The target is a TerB family tellurite resistance protein from a Myxococcales bacterium.

Target sequence: MTLDDLEPHERLAFAGLVRTMVRADGVLTAAESAALSTLAREVGSLRFWRCMTEAQQALPDMEDLSDAARNVSRPPVQQWIYEVLVGMAAADGNMGEAEGRLLDWLRALWGL

Starting nanobody (both chains are numbered sequentially): EVQLVESGGGLVQAGGSLRLSCVASGITLSDKRLAWYRQPPGNERDWVATIRRDRENYADSVKGRFTVSRDNAKNTLYLQMNSLEPEDTATYYCWDNRSQIWGQGTLVTVSS

This is the structural model for those sequences.
Amino acid sequence: MTLDDLEPHERLAFAGLVRTMVRADGVLTAAESAALSTLAREVGSLRFWRCMTEAQQALPDMEDLSDAARNVSRPPVQQWIYEVLVGMAAADGNMGEAEGRLLDWLRALWGL
Amino acid sequence: EVQLVESGGGLVQAGGSLRLSCVASGITLSDKRLAWYRQPPGNERDWVATIRRDRENYADSVKGRFTVSRDNAKNTLYLQMNSLEPEDTATYYCWDNRSQIWGQGTLVTVSS
Repeated sequence: MTLDDLEPHERLAFAGLVRTMVRADGVLTAAESAALSTLAREVGSLRFWRCMTEAQQALPDMEDLSDAARNVSRPPVQQWIYEVLVGMAAADGNMGEAEGRLLDWLRALWGL
Repeated sequence: EVQLVESGGGLVQAGGSLRLSCVASGITLSDKRLAWYRQPPGNERDWVATIRRDRENYADSVKGRFTVSRDNAKNTLYLQMNSLEPEDTATYYCWDNRSQIWGQGTLVTVSS
């Protein structure tokens, strides 16, 4: 699945969730940067980085992110996004408590 | 039947202004997230602006030129577009978070 397979609001939610996963305090580690670069190549690099910028502007806080995630209503898209985030957390090799809480929250939200 | 209907598009010279409207029928527009997106010819539909309880967020490309607002009495979302540029040429869509539906769009063409 690529970003072309997502609807506009789904792309925004996806980028917002990715941003939230990789931000601890606004500083990226080398591992997180590498994981983002790999993801960008897999899903469409130019469009991915545009979506990341848009999500920062459109979804500045957790309430905005929550509303965006709730609007991802297609089960295949929900499953794909969840799997991407799990893969990113696993590739980091050091899943933090915050990453685990985000994944648990998404699993509950989407009934996964 | 629930519908969102955009209007107010047209041909305008660069530097001009337009006001777009999005009228909801079959539902009352929520106090929750309402948004404008746009799709330039041959491109993807991108986020433009969001309004939520009189909080507003804008894409960098439109900040200071566009203003989103709503009139609950008329069940209408607005986008005031000033200082229009040829790059603003697109079909503009409204999005209602609660209903999760799109309008049919209204075309804005900005000539140089």

All structures and binding effects described here are computed predictions rather than measurements.

## Step 1: N97->S/Q100->D

In the starting binder, CDR3 residues N97 and Q100 both hydrogen-bond to target N71, against which Q100 also packs. With N97->S/Q100->D, predicted binding goes down, and the starting design remains the parent. No reliable pose emerges. Shorter side chains may fail to reach N71, and aspartate adds negative charge near an acidic surface.

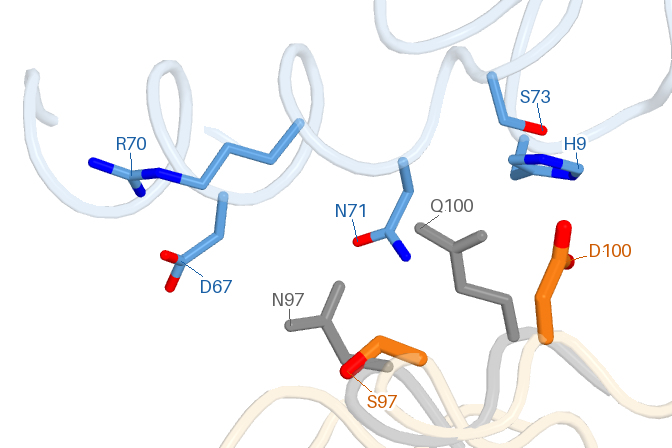
N97->S/Q100->D near target D67, R70 and N71, with old side chains in gray, new ones in orange and target residues in blue. Dashes in these pictures mark polar contacts in a single prediction; only those that persist from model to model count as bonds in the text.

## Step 2: N97->F/Q100->R

The same two partners of target N71 now become larger residues. On this prediction, N97->F/Q100->R makes binding stronger, and the variant becomes the parent.

F97 packs against target D67, while R100 hydrogen-bonds to the backbone of target R70. Binder W47 gains a backbone hydrogen bond to target E54, although packing on target L12 and E63 is lost. Added surface and longer reach plausibly help, but the two contributions cannot be separated.

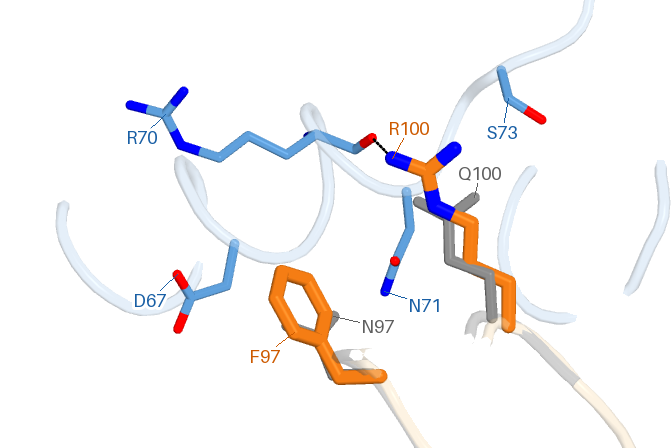
N97->F/Q100->R beside target D67, R70 and N71.

## Step 3: R55->W

Binder R55, in CDR2, forms a salt bridge with target D61. Built from the parent, the R55->W variant is predicted to be a far weaker binder and is discarded. Its placement on the target is uncertain. A bulky, uncharged indole probably suits this acidic patch poorly.

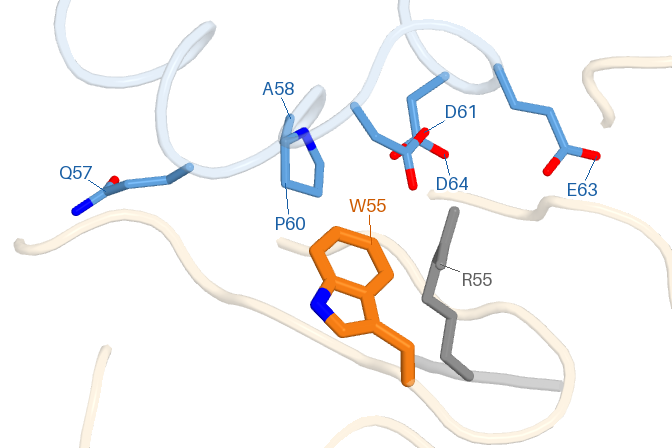
R55->W near target P60, D61 and D64.

## Step 4: R33->L/N57->D

In CDR1, R33 forms a salt bridge with target D64 and packs on D67; in CDR2, N57 only grazes target Q57 and P60. Predicted binding falls sharply with R33->L/N57->D, so the parent is kept. The complex cannot be modelled with confidence. Removing a positive charge and adding a negative one may each be unfavorable beside the target's aspartates.

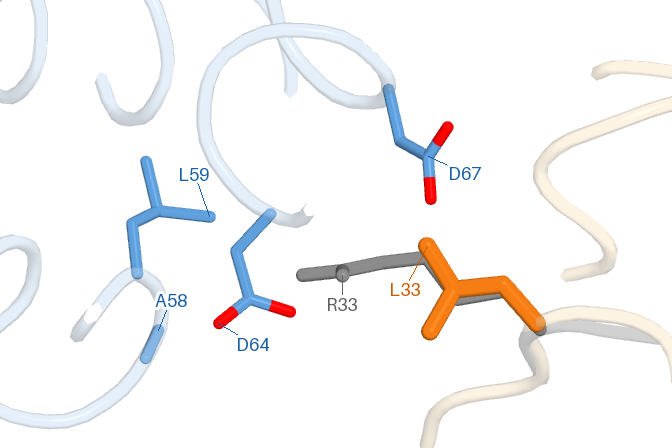
R33->L near target D64 and D67, with the variant laid onto the earlier design's pose.

## Step 5: N57->H/F97->S

Binder N57 lies at the margin of target Q57 and P60, and F97 rests on target D67. On this prediction, N57->H/F97->S weakens binding, and neither mutation is retained.

H57 packs on target P60 and binder R52 regains packing on target E63, but S97 scarcely reaches target N71, and the W47 bond to target E54 disappears. Losing the phenyl ring may cost more than histidine adds.

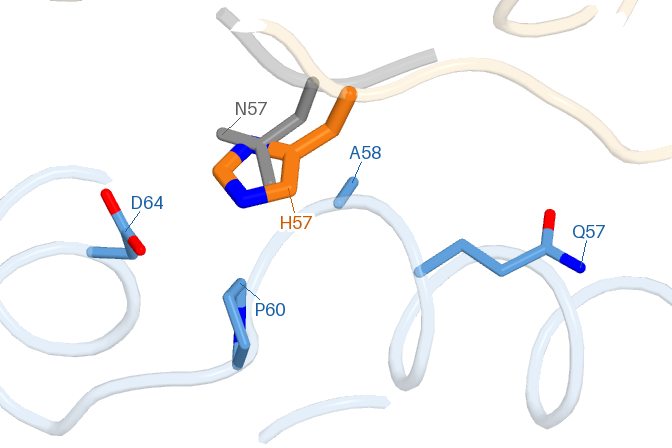
N57->H beside target Q57, A58 and P60.

## Step 6: R33->K

R33->K keeps the charge of a residue that pairs with target D64 and packs on D67. The variant is predicted to bind more strongly than the parent and replaces it.

K33 forms salt bridges with both aspartates. Binder N57 also gains a hydrogen bond to the backbone of target A58, and R100 gains one to target N71. Lysine's compact ammonium group may fit between the carboxylates better than a broad guanidinium, letting the other loops settle closer.

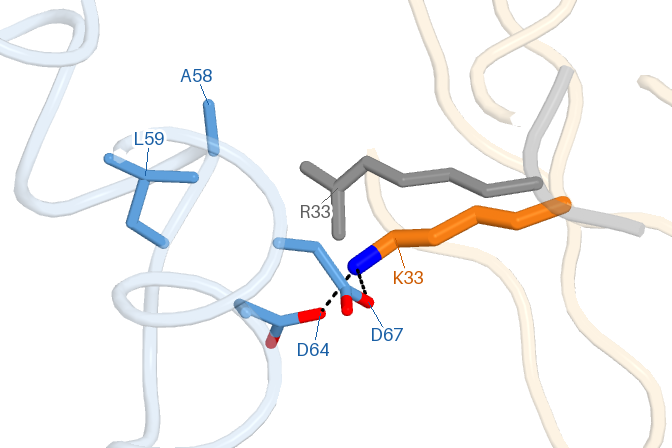
R33->K beside target D64 and D67.

## Step 7: Y58->F/R100->H

Binder Y58 only brushes target Q57, whereas R100 hydrogen-bonds to the target's R70 backbone and to N71, on which it also packs. With Y58->F/R100->H, predicted binding drops steeply, and the parent stands. No dependable pose is found. Histidine's shorter reach is the likelier cause, although the lost tyrosine hydroxyl may contribute.

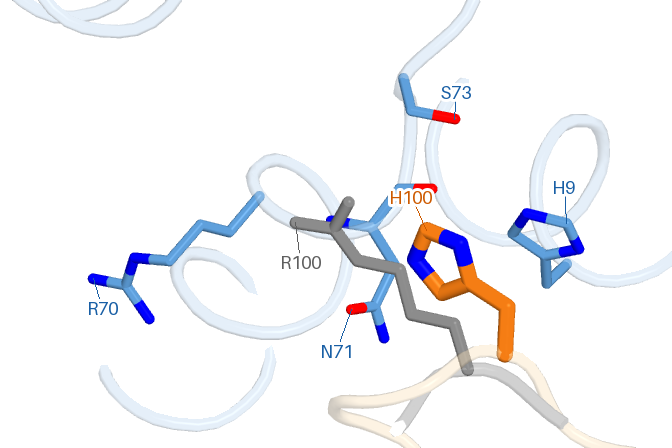
R100->H near target R70, N71 and S73.

## Step 8: N57->Y/R100->Y

Binder N57 now hydrogen-bonds to the backbone of target Q57 and A58, while R100 holds target R70 and N71. On this prediction, N57->Y/R100->Y makes binding much weaker, and the pair is dropped. The binding geometry is unresolved, but rigid rings may be unable to reproduce the backbone bonds at these two sites.

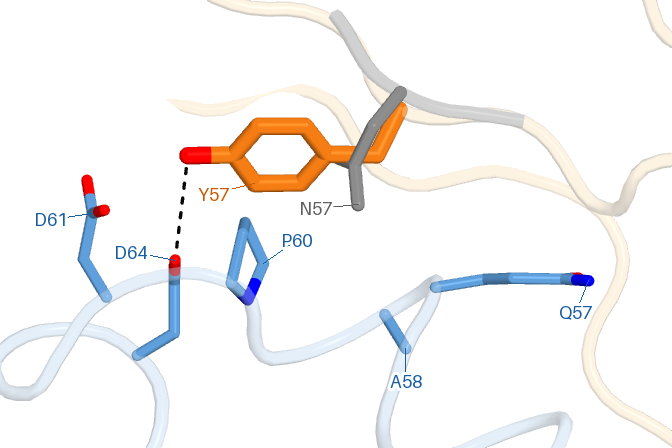
N57->Y near target Q57, A58 and P60.

## Step 9: R52->I/N57->S

In CDR2, R52 forms a salt bridge with target D64, and N57 bonds to the target backbone at Q57 and A58. The R52->I/N57->S variant is expected to bind far more weakly than the parent, which is retained. The model cannot place it reliably. Isoleucine cannot pair with a carboxylate, and serine may be too short to substitute for asparagine.

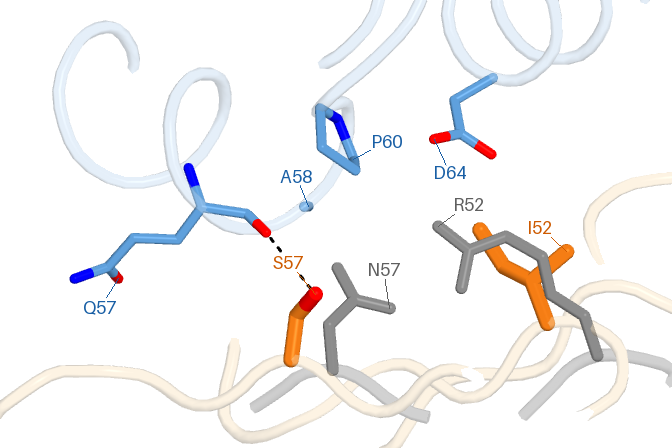
R52->I/N57->S near target A58, P60 and D64.

## Step 10: R52->K

This mutation alone alters the binder's R52 salt bridge to target D64, while preserving charge. Predicted binding goes down with R52->K, and arginine stays.

K52 loses the bridge and makes only glancing contact with target E63. In this parent, arginine's greater reach appears to matter, so the exchange that helps at binder position 33 does not transfer.

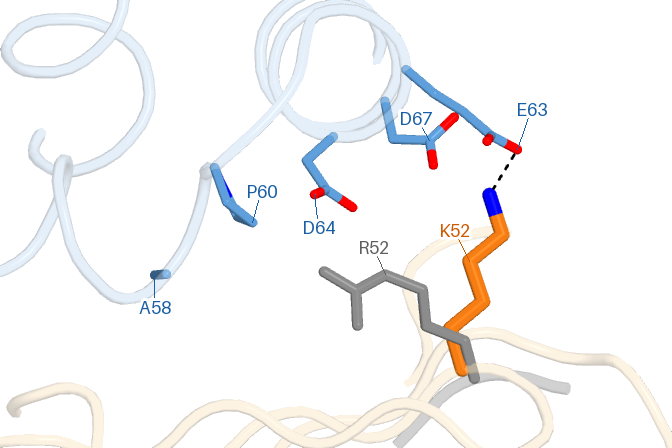
R52->K near target E63, D64 and D67.

## Step 11: N57->W/F97->T

Binder N57 bonds to the backbone of target Q57 and A58, and the F97 backbone bonds to target N71. On this prediction, N57->W/F97->T leaves binding about the same, so the parent is unchanged.

W57 keeps the bond to target A58 and packs on A58, P60 and D64, while T97 barely meets target D67 and N71. Binder R52 gains bridges to target D61 and E63, but R55 loses one to target D64 and R100 loses its bond to target N71. Gains in CDR2 may offset losses in CDR3.

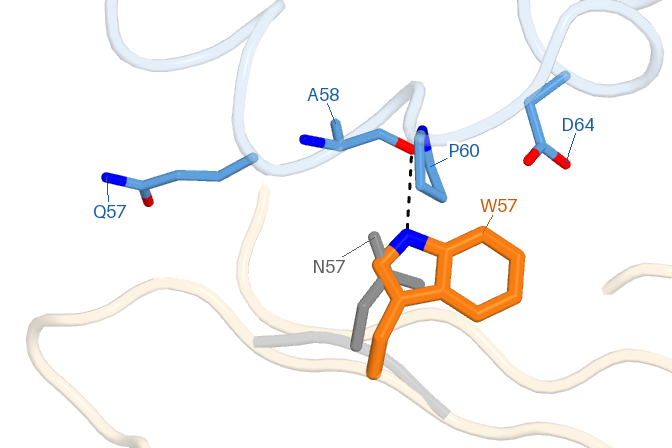
N57->W beside target A58, P60 and D64.

## Step 12: N57->R/R100->L

Both original residues bond to the target backbone, N57 at Q57 and A58, and R100 at R70, with further contact at N71. The N57->R/R100->L variant is predicted to be much the weaker binder and is set aside. It has no well-defined pose. Leucine offers no side-chain hydrogen bond, which may explain the loss, though the effect of R57 is not isolated.

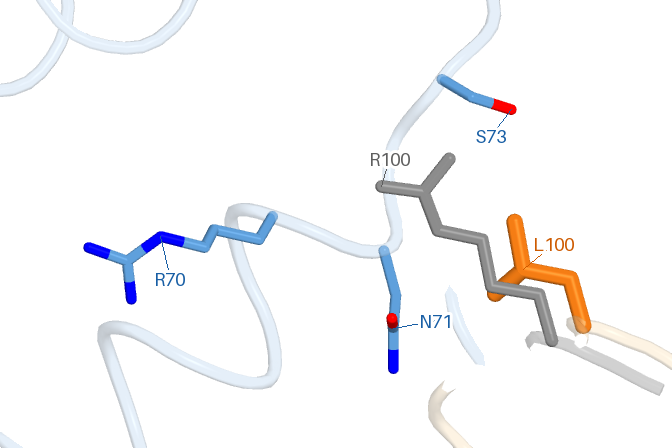
R100->L near target R70 and N71.

## Step 13: R55->K/N57->L

Binder R55 forms salt bridges with target D61 and D64, and N57 bonds to the backbone of target Q57 and A58. With R55->K/N57->L, predicted binding goes up, and both mutations enter the parent.

K55 makes no persistent contact, L57 packs on target P60, and binder R52 gains a bridge to target D61. Leucine against the proline ring, together with R52 taking over D61, plausibly outweighs the lost polar contacts. The bridges from position 55 thus seem dispensable, which suggests that bulk or overall charge underlies the tryptophan result in step 3.

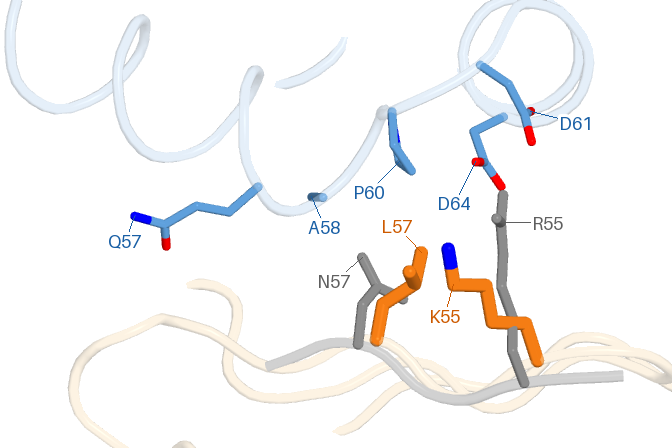
R55->K/N57->L beside target P60, D61 and D64.

## Step 14: L29->I

Binder L29, in CDR1, has no lasting contact with the target. On this prediction, L29->I makes little difference to binding and is not adopted. I29 also stays clear of the target, consistent with a conservative exchange outside the interface.

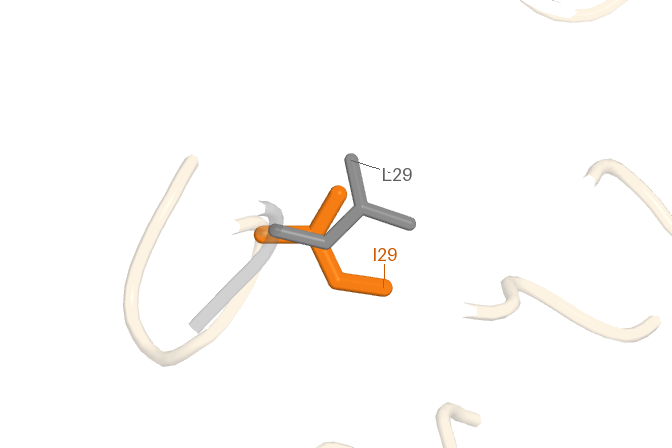
L29->I, with no target residue close enough to be drawn.

## Step 15: R52->K/R98->N

Binder R52 now bridges target D61 and D64, while R98 in CDR3 has no steady partner. The R52->K/R98->N variant is predicted to bind about as well as the parent, which stays in place.

K52 pairs with target E63 and D64, N98 remains unengaged, and binder W95 gains packing on target N71. Unlike in step 10, lysine finds acidic partners, perhaps because the neighboring CDR2 residues have changed.

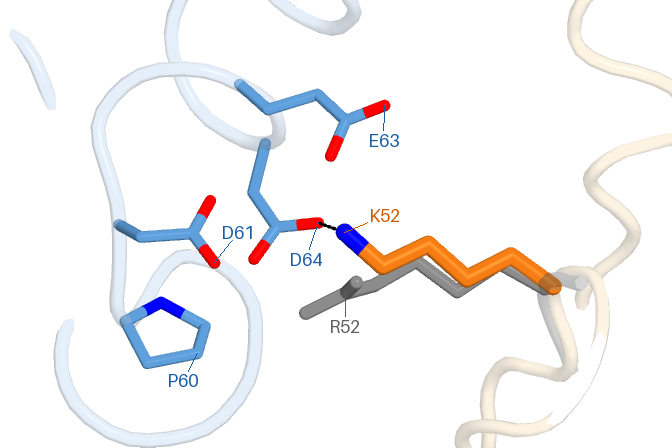
R52->K beside target D61, E63 and D64.

## Step 16: L57->E/R100->T

Binder L57 packs on target P60, and R100 engages target R70 and N71. Predicted binding declines greatly with L57->E/R100->T, and the parent is kept. No trustworthy pose results. Glutamate may be repelled by the nearby target aspartates, and threonine is probably too short to reach the R70 backbone.

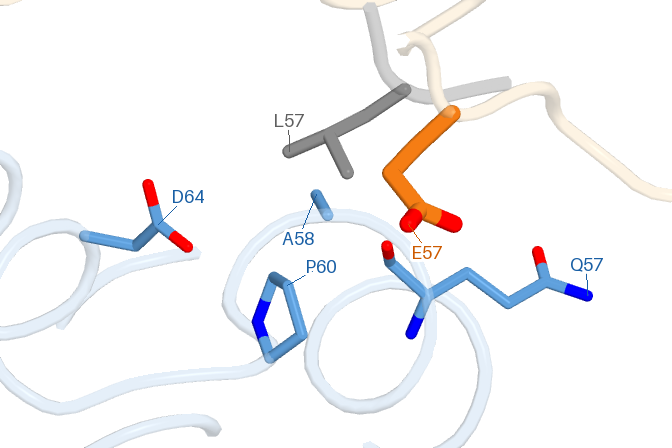
L57->E near target P60 and D64.

## Step 17: K32->H/D54->S

Neither binder K32, in CDR1, nor D54, in CDR2, contacts the target consistently. On this prediction, K32->H/D54->S strengthens binding, and the variant becomes the parent.

The new residues also lack steady contacts. Elsewhere, K33 gains packing on target D67, and W95 packs on and hydrogen-bonds to target N71, while R100 loses its packing there. Direct contacts at the mutated sites do not explain the gain; a shift in the loops, or removal of a negative charge near the acidic surface, might.

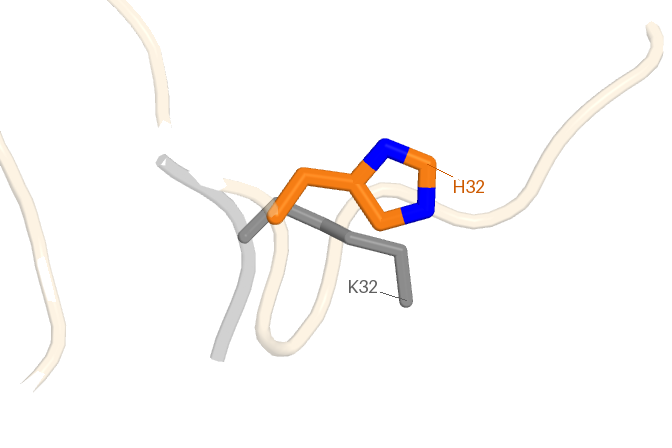
K32->H, with no target residue near enough to be shown.

## Step 18: R52->P/R100->S

Binder R52 bridges target D61 and D64, and R100 bonds to the backbone of target R70. The R52->P/R100->S variant is predicted to bind far more weakly, and the parent is retained.

P52 has no stable contact. S100 hydrogen-bonds to target N71 instead of R70, and binder W95 loses its own bond to N71. The missing salt bridges probably account for much of the loss, and proline may also distort CDR2.

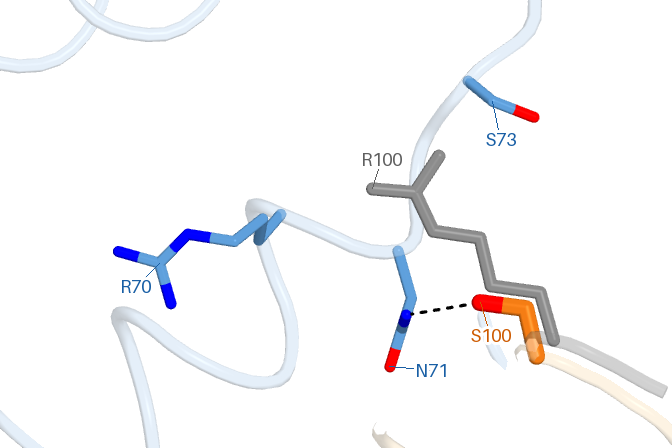
R52->P/R100->S, showing R100->S beside target R70, N71 and S73.

## The resulting design and what the target favors

The best design is that of step 17, carrying K32->H/R33->K/D54->S/R55->K/N57->L/N97->F/Q100->R. It is predicted to bind far more strongly than the starting nanobody, through a confidently modelled interface.

Final sequence: EVQLVESGGGLVQAGGSLRLSCVASGITLSDHKLAWYRQPPGNERDWVATIRRSKELYADSVKGRFTVSRDNAKNTLYLQMNSLEPEDTATYYCWDFRSRIWGQGTLVTVSS

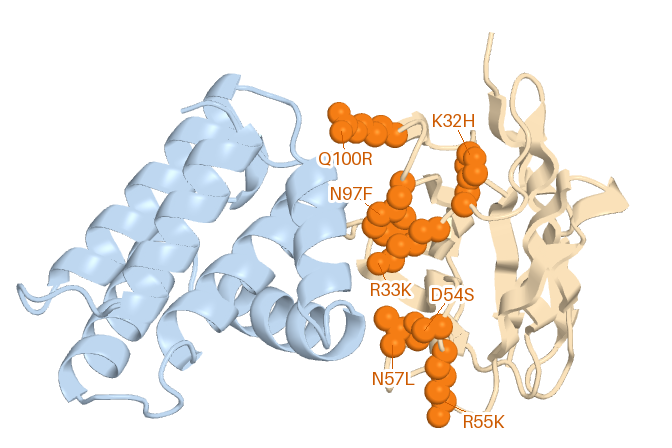
The whole final complex, with the target in pale blue, the binder in pale orange and side chains that differ from the start as orange spheres.

The predictions favor positive side chains facing the target's acidic D61, D64 and D67. Lysine is preferred at binder position 33, the only improvement isolated by a single mutation. Arginine is the safer choice at 52, where lysine is tolerated in only one of two backgrounds. They also favor leucine at 57 against target P60, phenylalanine at 97 against target D67, and arginine at 100 reaching the target R70 backbone, although each arrives with a second mutation.

The rest of the modelled interface rests on binder residues that are never varied. Y37, R45 and W102 pack on target P8; W47 covers target L12, E54, Q57 and A58; and W95 meets target H9 and N71. Binder E44 pairs with target R11, R47 and R50, and D60 hydrogen-bonds to target Q57.

The predictions argue against tryptophan at binder position 55 and, on evidence from paired mutations, against uncharged residues at 33 or 52, acidic residues at 57, and replacing R100. They favor a binder that meets the acidic patch with well-placed positive charge and flanks it with nonpolar packing.